Interviewer: The target is a cupin from Burkholderiales: MSHFSFARSASLVALAMIPMASWAIHGAEGVEWGAPPPVLAKGAKFAVLLGDPNQPGPYVVRLSVPAGYRVLPHWHSQAENVTVISGTVMIGMGDKWDSKALKVQKAGSFGSIPAKTNHFAMFKVPTVIQIHGEGPFDLNYVDPADDPQKAYK

The starting minibinder is: MTLEELVREARKYINEPGAPEFDALLRQIYAAVEAMGDNAEETYDSLLGAMMEPGFTFAEWVREQQ

Here is the predicted structure of the unmutated complex.
Amino acid sequence: MSHFSFARSASLVALAMIPMASWAIHGAEGVEWGAPPPVLAKGAKFAVLLGDPNQPGPYVVRLSVPAGYRVLPHWHSQAENVTVISGTVMIGMGDKWDSKALKVQKAGSFGSIPAKTNHFAMFKVPTVIQIHGEGPFDLNYVDPADDPQKAYK
Amino acid sequence: MTLEELVREARKYINEPGAPEFDALLRQIYAAVEAMGDNAEETYDSLLGAMMEPGFTFAEWVREQQ
């Protein structure tokens, strides 16, 4: 049975034998959400889809955030490629929070933020973004007091 | 609740965006803005952004809409 026509004929059985683990497919509902990097404010969920965002090399991650979530002015050491999967993000460029600089990016939008470019974001509704690039994926606040890992009262 | 009152309540939660109370207040704010007339989405986006500012006052935001 194992040595005969099904393996050679590319039958429906042979197609069903393609292992899912050989190519990283994630359905929207099958994402494994966990804790975000500690540099991100509470309320976010984080998922690694490909690679390791803490190391050099290609990565793909997702961030899930509630309405009104903010990422205060910051920059990354590497370019950040952002796709809005669902919801709406408002992105502004600059080293200080300025609500008038926010530009709306709806689901399906794509943008690339160059390395070491100051920017900030607010999420209008519950939102999922996908971020991909060459690691490491760091986050460096323009104002160190904005880092939730720092004591601020 | 008036729009101003809703915004004042919502601003208590700007550092707790996952709170159900915040989501409910934001929905009520959108509904109140929508009832005021055309351009509801643009007006709501402006208000949502402005109310996150530490120096926000509702009166100043209203003046800027005119």

All structures and binding outcomes here are computed rather than measured.

The first mutant makes the binder swaps Y44F and E53D. Tyr44, in helix 3, rests against target Lys124. Loop residue Glu53 contacts target Trp97 and hydrogen-bonds to target Ser99, including its backbone. Does the pair weaken or strengthen binding?

Designer: It weakens predicted binding greatly, so the starting design remains the current lead. Phe44 still meets Lys124. Asp53 hydrogen-bonds to Trp97 and Ser99 but loses the packing and the backbone bond. Either swap could be responsible.

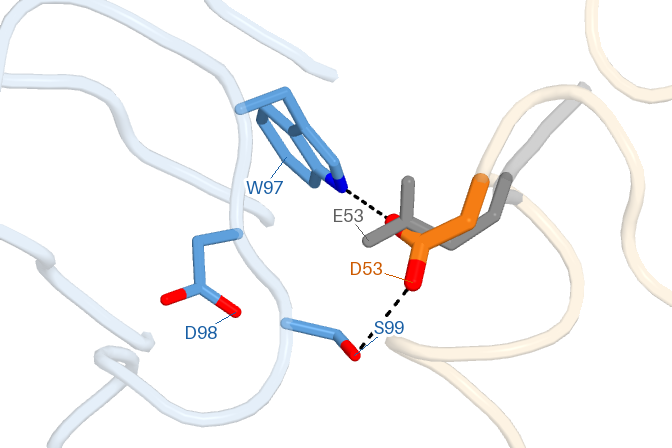
E53D beside target Trp97, Asp98 and Ser99, with the old side chain gray, the new one orange and target residues blue. Here and below, any dashes link polar atoms that lie close in one sampled model; the text counts only contacts that most of the models share.

Interviewer: Next come F22Y and D45G. Phe22, in helix 2, lies against target Gly68, and Asp45, in helix 3, forms a salt bridge with target Lys124. True or false: this mutant no longer binds as well as the current lead.

Designer: False; it is predicted to bind better, and both swaps carry forward. Tyr22 stays against Gly68, while Gly45 gives up the salt bridge. Lys124 gains packing from binder Glu41 and a hydrogen bond to its backbone from binder Tyr44, though binder Pro17 leaves target Pro66. The binder may settle better around Lys124, but neither swap can take sole credit.

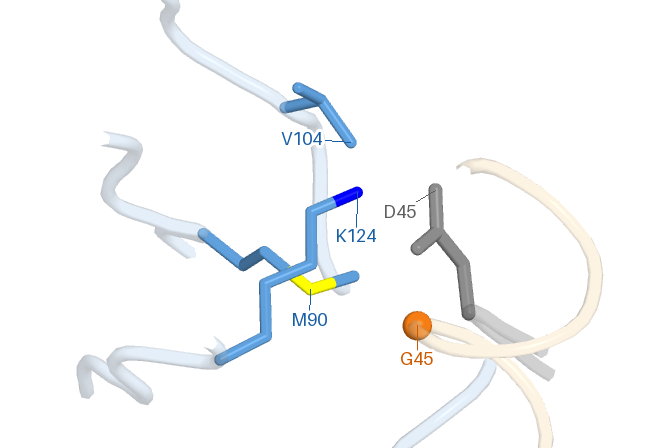
D45G with target Met90, Val104 and Lys124.

Interviewer: Now N15Q and Y44N. Loop residue Asn15 grazes target Arg70, and Tyr44 holds target Lys124 by packing and that backbone bond. These swaps would impair recognition. True?

Designer: True, predicted recognition is badly impaired, and both are dropped. The mutant has no reliable placement on the target. I suspect the loss of tyrosine's ring and reach, although Gln15 may contribute.

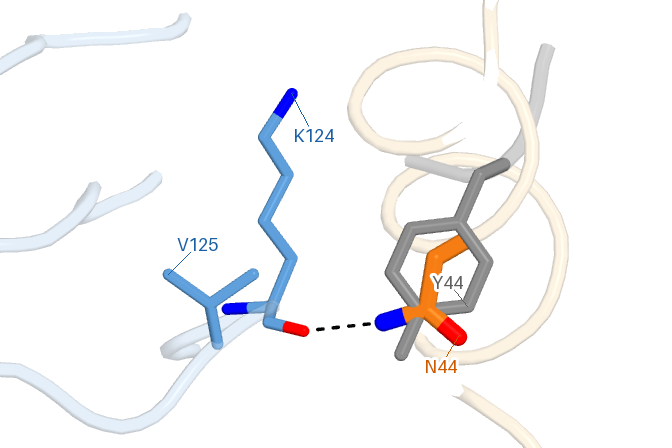
Y44N with target Lys124 and Val125.

Interviewer: G49A adds a methyl group in helix 3, where Gly49 only brushes target Trp97, Ser99 and Met122. Does this mutant outperform the current lead?

Designer: No, it is predicted to underperform by a wide margin, so glycine stays. Ala49 does make contact with Ser99, but even a methyl may keep the helix from sitting close to the target.

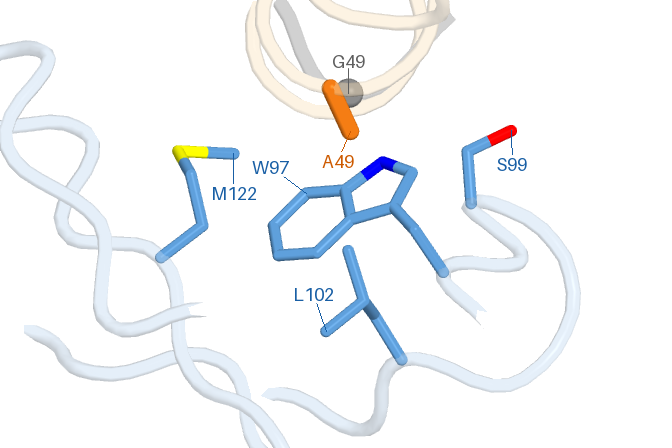
G49A with target Trp97, Ser99, Leu102 and Met122.

Interviewer: M52L replaces a helix 3 methionine that nestles against target Gly68, Arg70 and Met122. Does it improve recognition?

Designer: No, modelled recognition worsens sharply, and Met52 is kept. Leu52 touches target Arg70, Trp97 and Met122, and its backbone hydrogen-bonds to Arg70. The backbone of binder Gly49 also bonds to Trp97. Those gains don't explain the result. The Gly68 contact is gone, so perhaps branched leucine fits less well than flexible methionine.

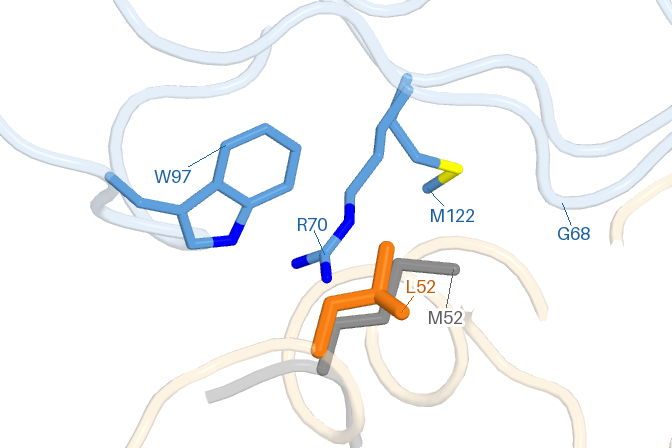
M52L with target Gly68, Arg70, Trp97 and Met122.

Interviewer: Leu26, in helix 2, leans on target Ala67. Does L26D weaken or strengthen binding?

Designer: It weakens predicted binding severely and is set aside. No dependable bound arrangement emerges. Alanine's methyl group offers a charge nothing to pair with, so this spot probably needs a nonpolar partner.

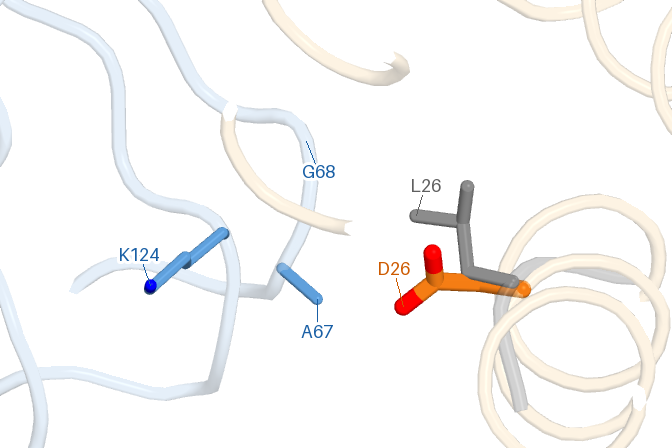
L26D, overlaid on the earlier design's pose, with target Ala67, Gly68 and Lys124.

Interviewer: Take N15S with E53D. Asn15 skims target Arg70, while Glu53 lies along target Trp97 and Ser99, near the like charge of target Asp98. True or false: the binder no longer binds as well.

Designer: True, it is expected to bind far less well, so neither swap stays. Ser15 has no steady contact. Asp53 hydrogen-bonds to Trp97 and Ser99 and remains near Asp98, but stops packing against Trp97. That loss may matter, though the two swaps can't be separated here.

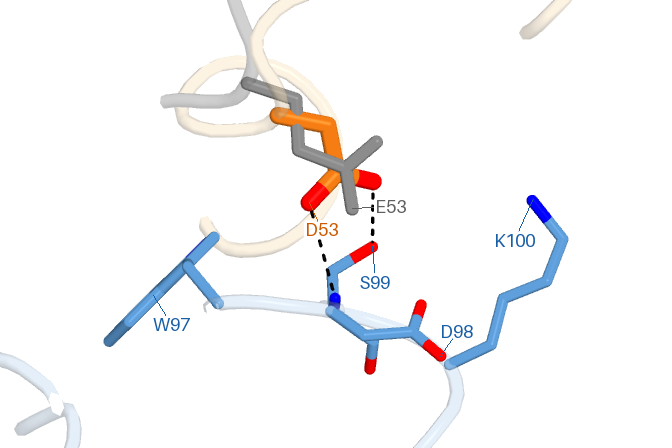
E53D with target Trp97, Asp98, Ser99 and Lys100.

Interviewer: Consider N15T and E41D. Asn15 has its faint contact with target Arg70. Glu41, in helix 3, engages target Lys124 through a salt bridge, packing and a hydrogen bond from its own backbone. The pair would impair recognition. True?

Designer: True, computed recognition is much poorer, and the current lead stands. The binder's position becomes uncertain. Aspartate keeps the charge but may be too short to meet the lysine well; Thr15 could also be at fault.

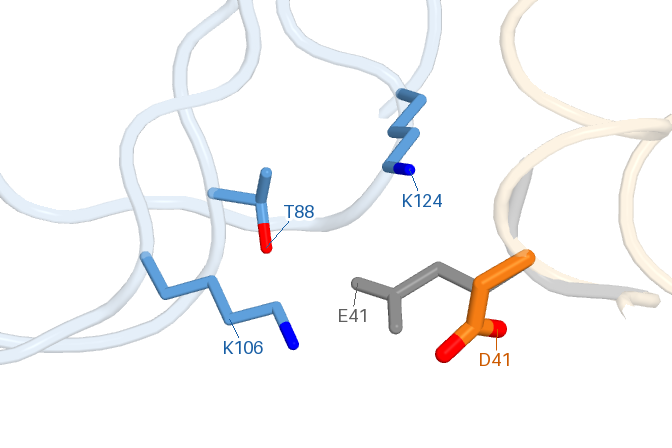
E41D, overlaid on the earlier design's pose, with target Thr88, Lys106 and Lys124.

Interviewer: Loop residue Ile14 hardly reaches target Arg70. Does the I14L mutant outperform the current lead?

Designer: Yes, it outperforms in predicted binding and becomes the current lead. Leu14 now lies against Arg70, and binder Asn15 hydrogen-bonds to that arginine. Binder Tyr22 gains a hydrogen bond to the backbone of target Gly68, and the backbone of binder Gly49 bonds to target Trp97. Moving the branch one carbon outward probably suits arginine's long side chain and helps the rest of the interface settle.

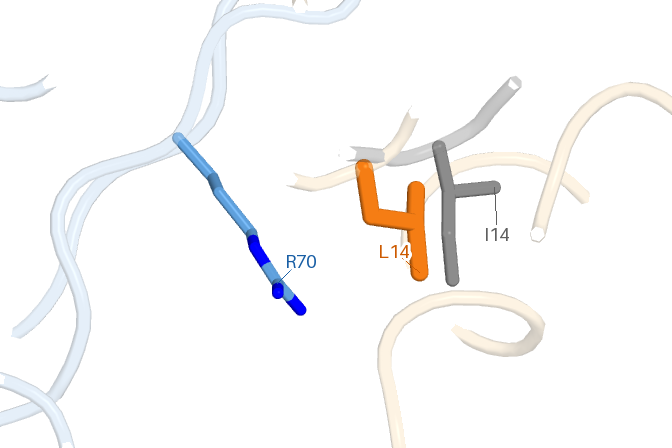
I14L with target Arg70.

Interviewer: Y22F removes the hydroxyl from Tyr22, which covers target Gly68 and bonds to its backbone. Does that improve recognition?

Designer: No, predicted recognition worsens greatly, so tyrosine stays. The mutant finds no convincing position. Phenylalanine's side chain cannot make that hydrogen bond, which suggests the hydroxyl matters in the current lead, even though the starting design docks without it.

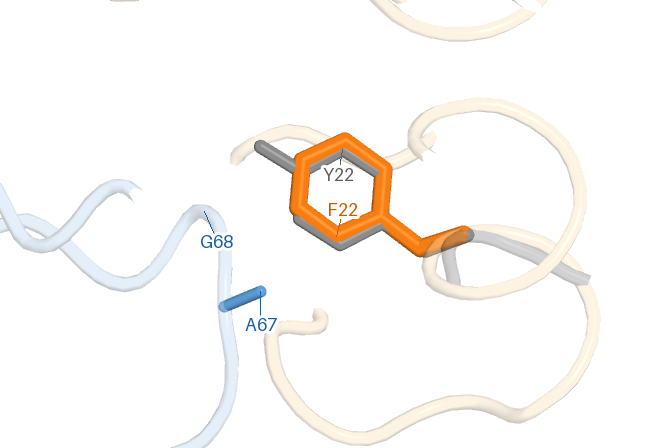
Y22F, overlaid on the earlier design's pose, with target Ala67 and Gly68.

Interviewer: Now Y44N alone. Tyr44 still lies against target Lys124 and bonds to its backbone. Is binding weaker or stronger?

Designer: Far weaker in the prediction, and the swap is discarded. Again there is no trustworthy placement, and this time Y44N is enough to cause it. Asparagine can form hydrogen bonds, but probably cannot span the gap or replace the ring's packing.

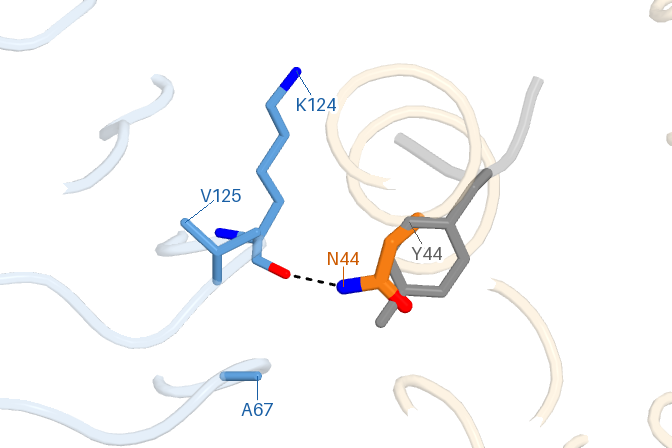
Y44N with target Ala67, Lys124 and Val125.

Interviewer: P17E and E53M both alter binder loops. Pro17 sits against target Tyr69, and Glu53 contacts target Trp97 and hydrogen-bonds to target Ser99. True or false: this mutant no longer matches the current lead.

Designer: True, its modelled binding is much poorer, and neither swap is kept. Its position is too uncertain to read contacts from. Losing proline may loosen its loop, and methionine cannot reproduce glutamate's hydrogen bonds, but their shares are unknown.

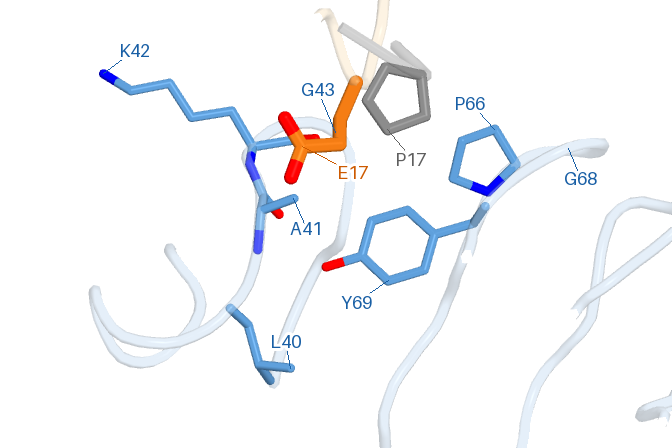
P17E, overlaid on the earlier design's pose, with target Leu40, Ala41, Lys42, Gly43, Pro66, Gly68 and Tyr69.

Interviewer: Ala50, in helix 3, makes only glancing contact with target Ser99. A50L would impair recognition. True?

Designer: True, predicted recognition suffers heavily, so alanine remains. The binder docks differently, and Leu50 finds no lasting partner on the target. The extra bulk may disturb how the helix sits, but the contacts don't show why.

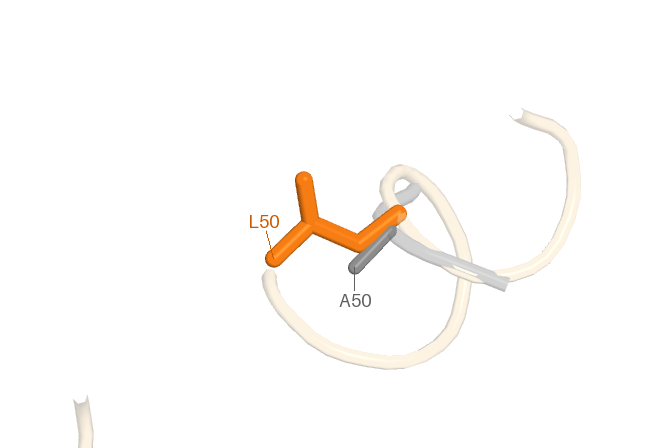
A50L, with the old binder overlaid on the new pose and no target residue near enough to draw.

Interviewer: L26R puts arginine where Leu26 meets target Ala67. Does this mutant outperform the current lead?

Designer: No, it is expected to underperform badly, and leucine stays. No clear binding mode appears. With both a short negative and a long positive side chain faring poorly, the likeliest reading is that this contact favors a hydrophobic residue.

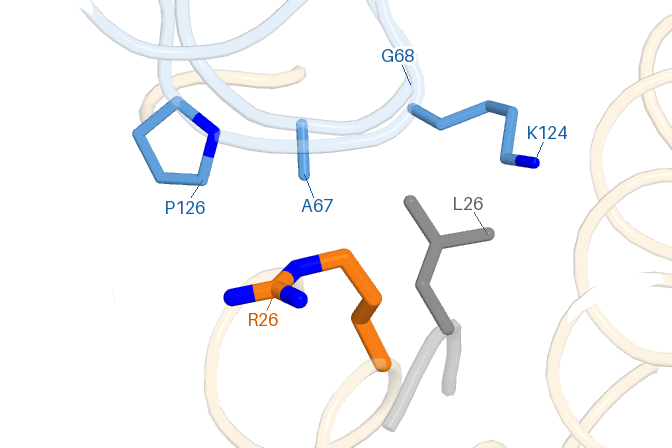
L26R with target Ala67, Gly68, Lys124 and Pro126.

Interviewer: The backbone of Gly49 now hydrogen-bonds to target Trp97. Does G49F confer improved recognition?

Designer: No, computed recognition is far worse, so glycine is retained. The binder cannot be placed with confidence. Since alanine is costly too, I infer that the helix passes too close to the target to accommodate a side chain comfortably.

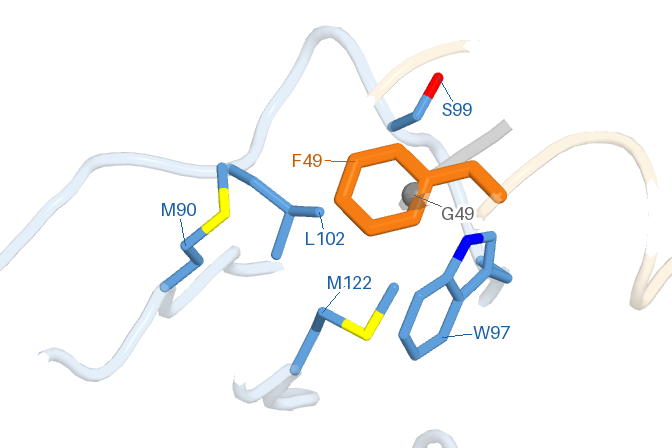
G49F with target Met90, Trp97, Ser99, Leu102 and Met122.

Interviewer: What about E53D alone? Glu53 still rests on target Trp97 and Ser99 and hydrogen-bonds to the serine. Does shortening it weaken or strengthen binding?

Designer: It weakens predicted binding a great deal, and glutamate stays. Asp53 hydrogen-bonds to both residues but loses the packing against Trp97. Binder Tyr44 also loses its bond to the backbone of target Lys124, and binder Gly49 its bond to Trp97. The shorter side chain may satisfy its own partners by pulling helix 3 out of position.

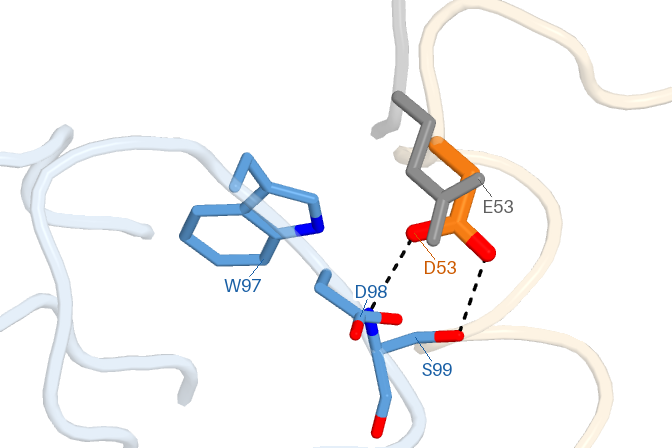
E53D with target Trp97, Asp98 and Ser99.

Interviewer: M52Y introduces a ring where Met52 now touches target Gly68, Arg70, Trp97 and Met122, with its backbone bonded to Arg70. True or false: the binder no longer binds as well.

Designer: True, it is predicted to bind far less well, and methionine is kept. The complex has no well-defined arrangement. Together with the leucine result, this suggests a site shaped for a slender, flexible side chain.

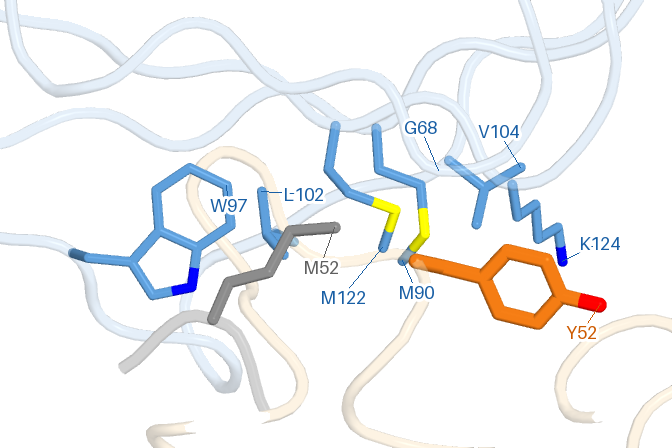
M52Y, overlaid on the earlier design's pose, with target Gly68, Met90, Trp97, Leu102, Val104, Met122 and Lys124.

Interviewer: Which design comes out best overall?

Designer: The one carrying I14L, F22Y and D45G. Its predicted binding is far better than the starting design's, and its interface is modelled with confidence. Its sequence is: MTLEELVREARKYLNEPGAPEYDALLRQIYAAVEAMGDNAEETYGSLLGAMMEPGFTFAEWVREQQ

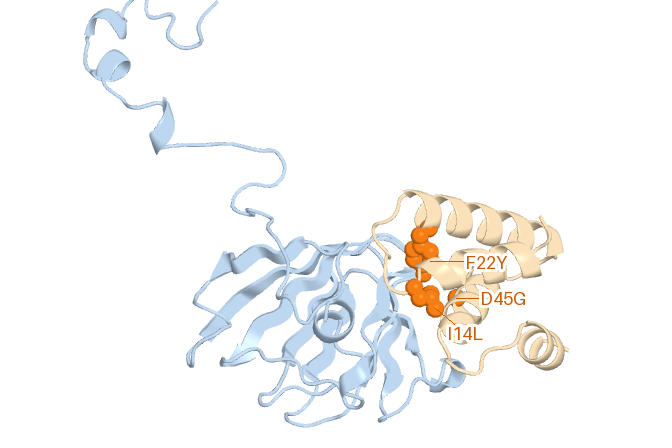
The whole final complex, with the target pale blue, the binder pale orange and the side chains changed by I14L, F22Y and D45G as orange spheres.

Interviewer: What does this target want from a binder?

Designer: The predictions favor a close-fitting helix 3. On the binder, that means flexible Met52 among target Gly68, Arg70, Trp97 and Met122, glycine at 49 beside target Trp97, and small Ala50. Target Lys124 is held by the binder's aromatic, hydrogen-bonding Tyr44, acidic Glu41 and nonpolar Leu48. Binder position 53 does better with glutamate's reach toward target Trp97 and Ser99 than with aspartate.

Elsewhere they favor binder Tyr22 for its bond to the backbone of target Gly68, hydrophobic Leu26 against target Ala67, and Leu14 against target Arg70. The evidence is thinner for binder Asn15, Pro17, Glu41 and Gly45, which change only in pairs. Binder Leu48 is never varied, nor is Glu64, which forms a salt bridge with target Lys100.

They argue against charge at binder position 26, added bulk at 49 or 50, leucine or tyrosine at 52, and much shortening at 44. Even conservative swaps such as Y22F and E53D can be very costly here, and extra contacts alone don't guarantee better predicted binding.